# Side-chain requirements for a nanobody against a rhodanese domain-containing protein

The target is a rhodanese domain-containing protein from a Porticoccaceae bacterium, with the sequence: MDYLNLENLKLLSSHLKIIDLRHPNEASSLRINQKNIEVLSIPYYLLKTNLSNLNKETHYALYCKDGIMSRLQAGILKDKGFTKISVIRDLSEQT

The starting binder is a 119-residue nanobody (VHH): QVKLEESGGGLVQAGRSLRLSCAASEHTFSDYWMGWFRQAPGKERESVAVIDPSGSKPSYADSVKGRFTISRDNAKKTLYLQMNSLKPEDTAVYYCAAFKLEDLFIDSWGQGTQVTVSS

The target site comprises helical residues E7, N8, L9, L11 and L12, strand residues A61 and I85 to V87, and loop residues M1 to L4, S14 to L16, K35, N36, H59, I88 and R89. Numbering is sequential along each chain and follows no antibody scheme.

All structures and effects of sequence changes are inferred computationally, not measured. Each candidate is made from, and compared with, the best design so far, called the parent.

## 1. F99L

F99L replaces an aromatic ring in CDR3 with a smaller aliphatic group. The starting design has no reliable pose, so F99 has no assignable contacts. Against this parent, the change is predicted to leave binding essentially unchanged. The candidate cannot be placed confidently either, and F99 stays.

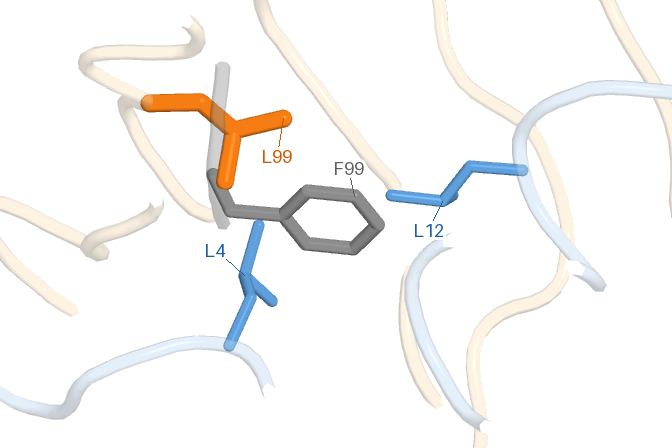
F99L near target L4 and L12, with the old side chain gray, the new one orange and target residues blue. Throughout, dashed lines are the polar contacts of just the one model drawn; the text goes by what most predictions agree on, which may be fewer bonds.

## 2. S59G

S59G removes a CDR2 side chain, again with no defined contacts. Upon this change, the complex is predicted to form more readily. A pose emerges in which G59 grazes target L11. Glycine may make room for the helix or free the backbone, though so faint a contact explains little. S59G is carried forward.

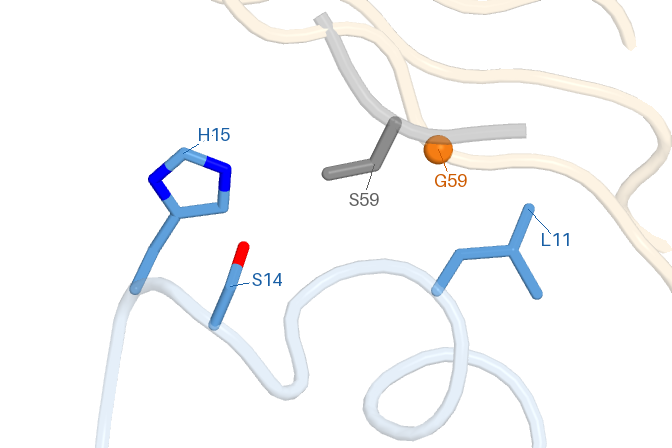
S59G beside target L11, S14 and H15.

## 3. L104F

L104F enlarges a CDR3 residue that packs against target L4, L9, S86 and I88 and forms a backbone-to-backbone hydrogen bond with target L4. There is reason to expect that it makes binding much weaker. The pose becomes uncertain, suggesting that a rigid ring fits poorly where branched leucine sits.

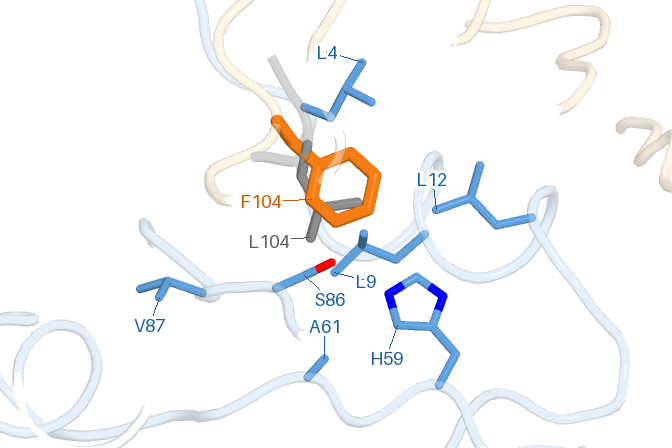
L104F among target L4, L9, L12, H59, A61, S86 and V87.

## 4. L104Y

L104Y puts a phenol in place of the same leucine, which lies against target L4, L9, S86 and I88. The variant is modelled as a severely compromised binder. Again no dependable pose results. Tyrosine probably shares phenylalanine's shape problem while bringing a hydroxyl into largely nonpolar surroundings.

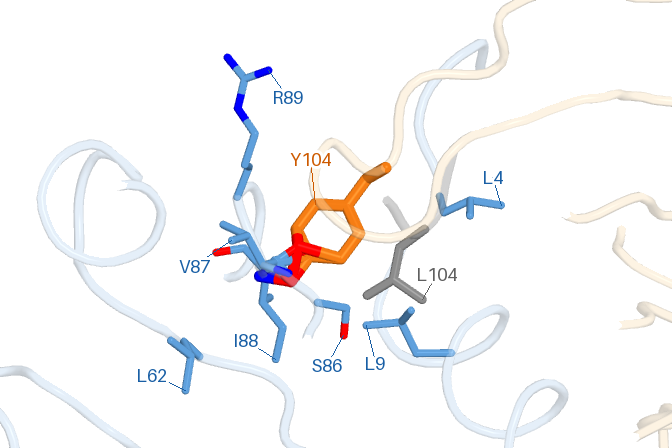
L104Y with target L4, L9, L62 and S86 to R89.

## 5. F105W

F105W enlarges the neighbouring CDR3 ring, which rests on target D2 and Y3. Against the parent, it is predicted to give a poorer binder. W105 keeps both contacts and also reaches target R89, so lost packing is not the explanation. The indole may be awkwardly large here.

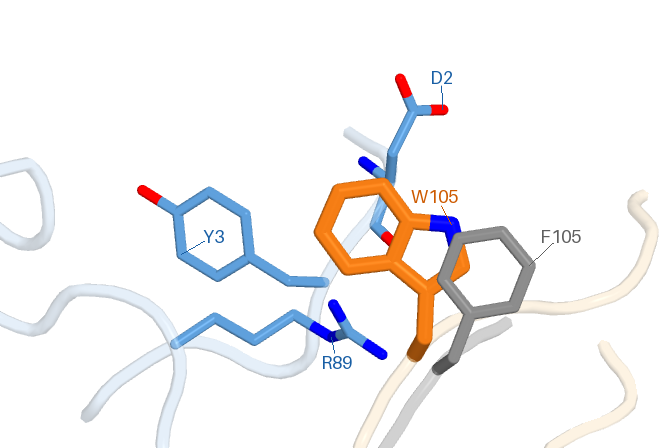
F105W beside target D2, Y3 and R89.

## 6. E102W+L104N

E102W+L104N alters a CDR3 glutamate that skims target H59 and I85 to V87, together with the leucine seated against target L4. Upon these changes, the complex is predicted to form far less readily. No trustworthy pose remains. A polar amide plausibly suits the leucine's hydrophobic seat badly, but the tryptophan could also be responsible.

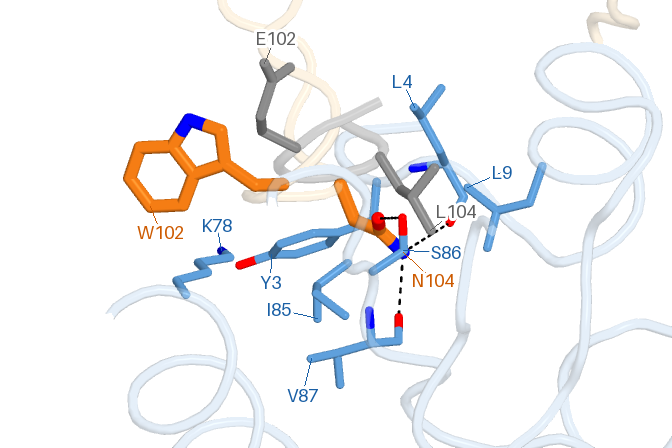
E102W+L104N with target Y3, L4, L9, K78 and I85 to V87.

## 7. V50F+F105V

V50F+F105V enlarges a CDR2 valine touching target L11 and L12 and shrinks the ring lying on target D2 and Y3. There is reason to expect that the pair makes binding stronger. F50 extends across target L4, N8, L11 and L12, while V105 contacts target M1 and Y3. Broader coverage of the leucine-rich helix is a plausible benefit, although neither change is isolated. Both are carried forward.

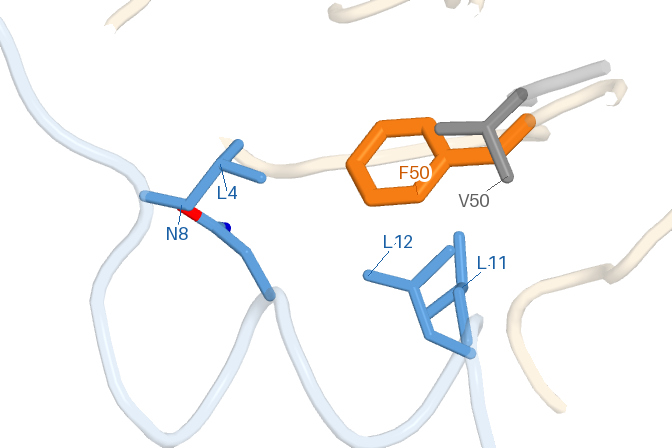
V50F against target L4, N8, L11 and L12.

## 8. D52L

D52L exchanges a CDR2 carboxylate, in light contact with target H15, for a hydrophobic group. The variant is predicted to be a badly compromised binder. L52 only brushes target L12, binder W33 and K57 lose target H15, and binder S47 loses target L11. Binder E102 gains a salt bridge to target K78 and a backbone hydrogen bond to target V87, evidently without compensating. The aspartate may help organize the binder around the histidine.

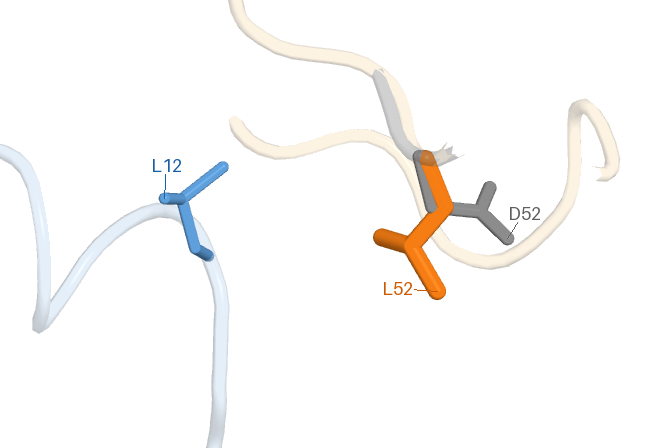
D52L near target L12, with the old binder laid onto the new pose.

## 9. F50L

F50L removes the ring spanning target L4, N8, L11 and L12. Against the parent, it is predicted to leave a poorer binder. L50 retains only target L11 and L12, the same partners valine had. Hydrophobicity alone seems insufficient, and the ring's breadth probably matters.

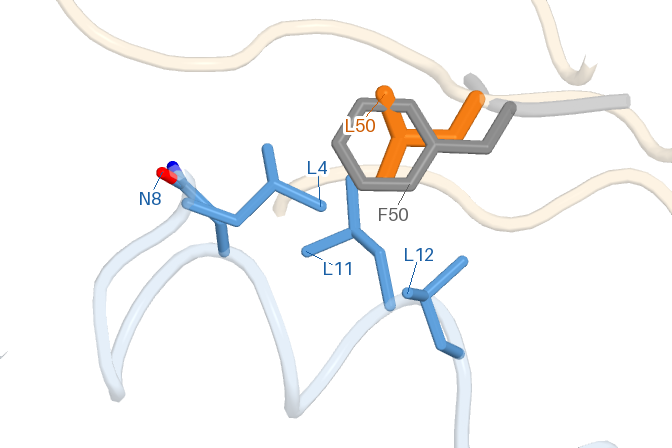
F50L with target L4, N8, L11 and L12.

## 10. V105D

V105D introduces a charge where valine touches target M1 and Y3. Upon this change, the complex is expected to form about as readily. D105 gives up that packing for a salt bridge with target R89, to which binder D103 also gains a backbone hydrogen bond. The exchange appears roughly even, and V105 stays.

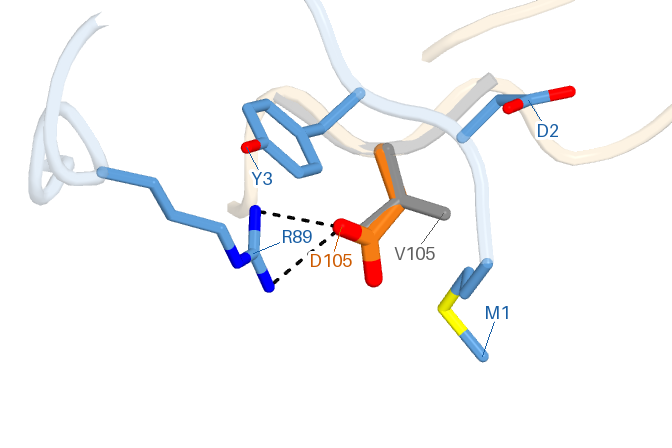
V105D beside target M1, D2, Y3 and R89.

## 11. D103E

D103E lengthens a CDR3 acid that lightly touches target S86, V87 and R89. There is reason to expect that it makes binding stronger. E103 itself merely grazes target R89. Elsewhere, binder D52 packs against target H15 and binder D62 hydrogen-bonds to target N36, while binder S47, F50 and L101 lose contacts with target L11, L4 and H59, respectively. These mixed adjustments offer no clear cause. D103E is carried forward.

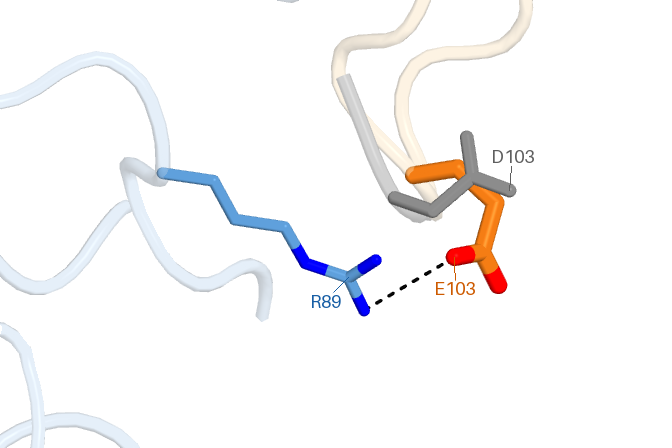
D103E near target R89.

## 12. F99Y

F99Y adds a hydroxyl to a ring that now lies against target L4 and L12. The variant is modelled as a greatly compromised binder, and its pose is no longer reliable. A hydroxyl pressed between leucines would probably lose its water without finding a hydrogen-bond partner.

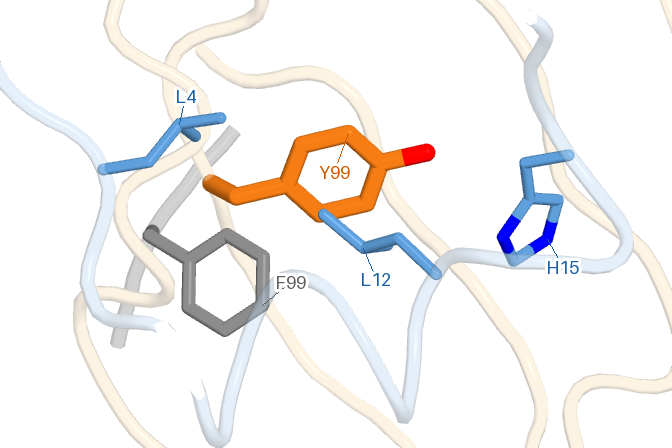
F99Y with target L4, L12 and H15.

## 13. D107S

D107S removes a CDR3 charge that has no persistent target contact. Against the parent, it is predicted to leave binding much the same. S107 likewise finds no lasting partner, consistent with a position outside the interface. D107 stays.

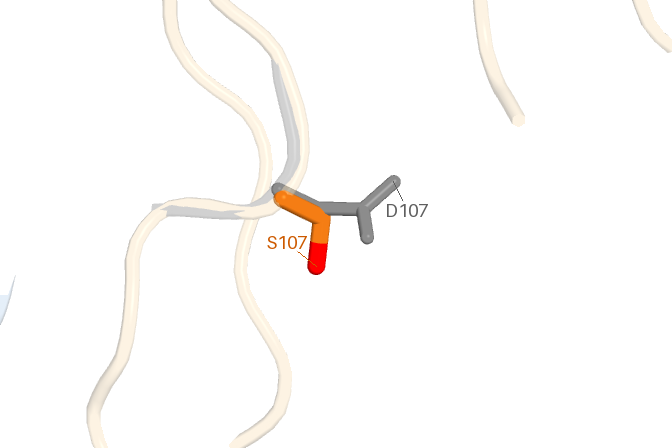
D107S, with no target residue close enough to draw.

## 14. K57T

K57T shortens a CDR2 side chain that rests against target H15. Upon this change, the complex is predicted to form about as readily. T57 preserves the contact, binder L101 regains its backbone hydrogen bond to target H59, and binder D62 loses its bond to target N36. Lysine's charge appears dispensable, but the parent stands.

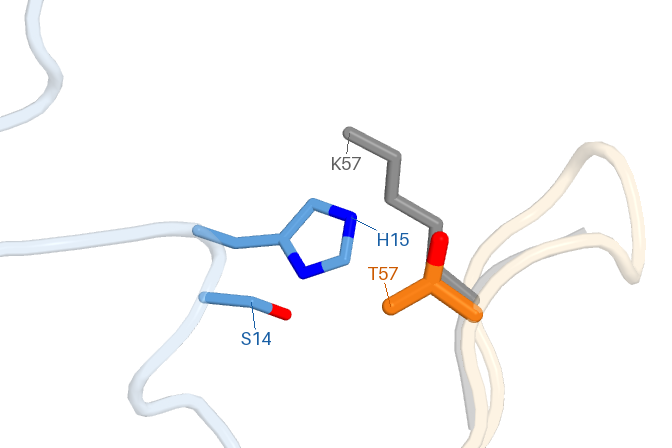
K57T beside target S14 and H15.

## 15. F50Y+K57T

F50Y+K57T combines that threonine, replacing the lysine on target H15, with a hydroxyl on the ring covering target N8, L11 and L12. There is reason to expect that the pair makes binding far weaker. Y50 keeps these partners and adds target L4, but the pose shifts. T57 ends up grazing target K84, and binder W33 and D52 leave target H15. Since K57T alone is neutral, the tyrosine is the likelier cause, alone or through the combination.

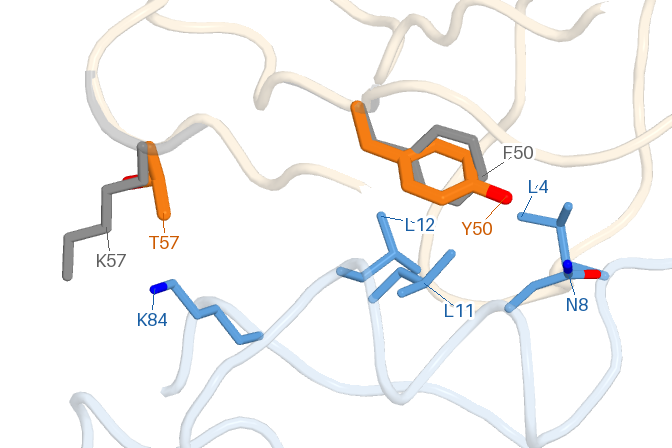
F50Y+K57T with target L4, N8, L11, L12 and K84, the old binder laid onto the new pose.

## 16. W33F

W33F reduces a CDR1 aromatic that contacts target L12 and H15. The variant is predicted to be an improved binder. F33 keeps both partners, and binder K57 gains a backbone hydrogen bond to target H15. The smaller ring may let CDR2 settle more snugly. W33F is carried forward.

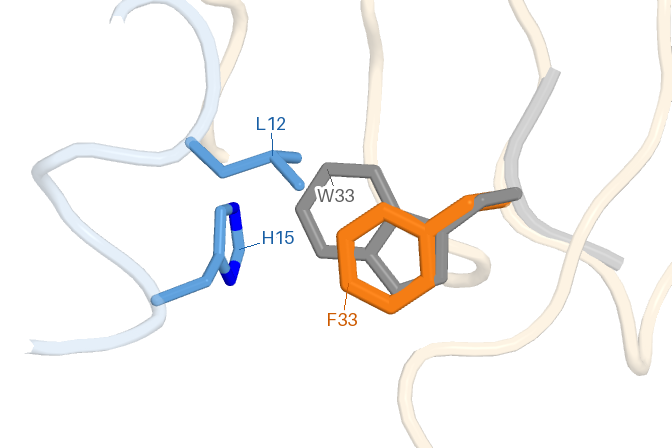
W33F against target L12 and H15.

## 17. K57R

K57R replaces the lysine now packed against, and backbone-bonded to, target H15. Against the parent, it is predicted to give an equivalent binder. R57 keeps these interactions and adds hydrogen bonds to target H15 and the backbone of target S14. Such bonds may only replace those made with water. K57 stays.

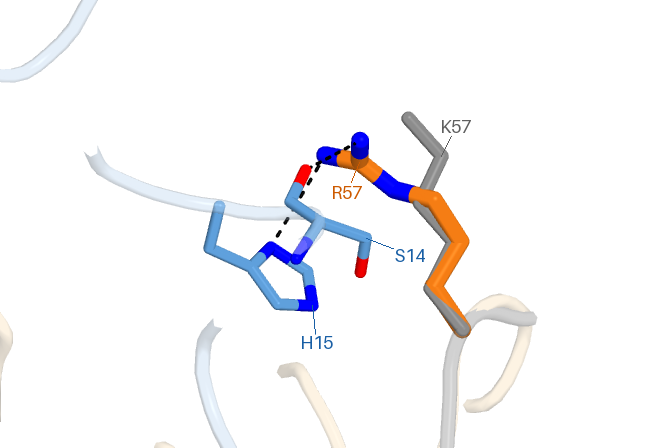
K57R beside target S14 and H15.

## 18. L104F+V105L

L104F+V105L enlarges both the leucine on target L4 and S86 and the valine on target M1 and Y3. Upon these changes, the complex is predicted to form much less readily. F104 keeps leucine's contacts, including the backbone bond, and also reaches target L9, L16, A61 and I88, while L105 retains only target Y3. Binder D62 loses its salt bridge to target K35, and binder W109 its packing on target D2. The ring may disturb the wider fit, in keeping with the earlier L104F result, though V105L could contribute.

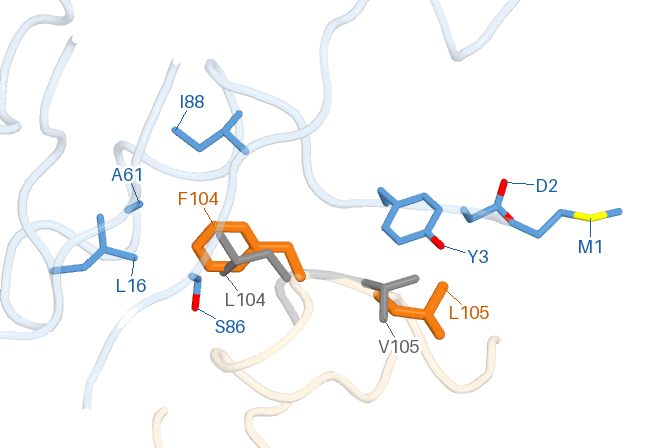
L104F+V105L with target M1, D2, Y3, L16, A61, S86 and I88.

## 19. F50Y+V105T

F50Y+V105T introduces hydroxyls at the residue covering target N8, L11 and L12 and at the one touching target M1 and Y3. There is reason to expect that the pair makes binding weaker. Both keep their partners, but binder S47 trades packing on target N8 for L11, and binder W109 loses packing on target D2. The changes cannot be separated, although the earlier tolerance of aspartate at 105 points towards the tyrosine.

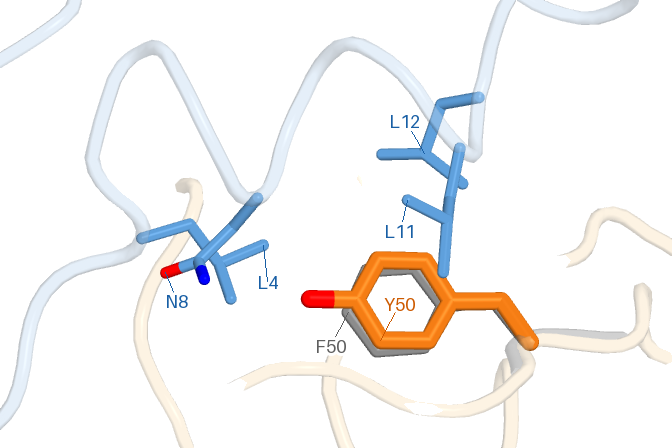
F50Y against target L4, N8, L11 and L12.

## The best design and what the target favors

The best design is candidate 16, carrying W33F+V50F+S59G+D103E+F105V. It has a confidently modelled interface and is predicted to bind far better than the start.

Its sequence is: QVKLEESGGGLVQAGRSLRLSCAASEHTFSDYFMGWFRQAPGKERESVAFIDPSGSKPGYADSVKGRFTISRDNAKKTLYLQMNSLKPEDTAVYYCAAFKLEELVIDSWGQGTQVTVSS

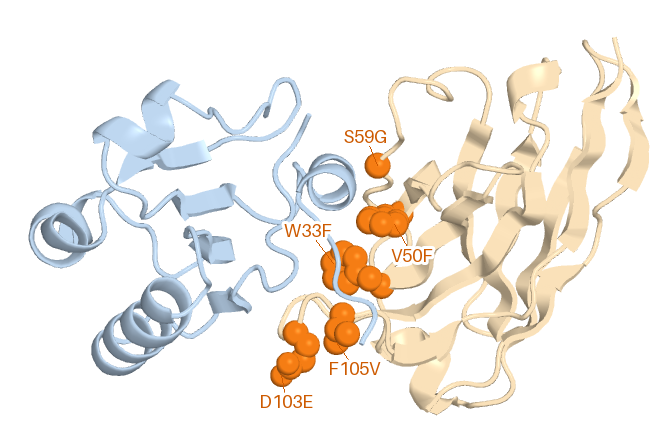
The final complex, with the target pale blue, the binder pale orange and side chains that differ from the start as orange spheres.

The predictions favor closely fitted, nonpolar coverage of target L4, L11 and L12. Binder F33, F50, F99 and L101 converge on target L12, and phenylalanine is preferred at the first three positions: over tryptophan at 33, leucine and probably tyrosine at 50, and tyrosine at 99. Leucine is favored at binder 104, whose backbone pairs with target L4 beside the pairing of binder I106 with target D2.

Around this core, the models favor aspartate at binder 52 near target H15, glycine at 59 and glutamate at 103. Framework residues add polar contacts, with binder S47 bonding to target N8, binder D62 to target K35 and N36, and binder W109 to target D2. Binder 57 tolerates lysine, threonine or arginine, 105 accepts valine or aspartate, and 107 appears to matter little.

The predictions argue against aromatics at binder 104, tryptophan at 105, leucine at 52 and hydroxyls on the rings facing the target's leucines. Additional contacts alone do not signal better predicted binding, which seems to depend on each side chain fitting without displacing its neighbours.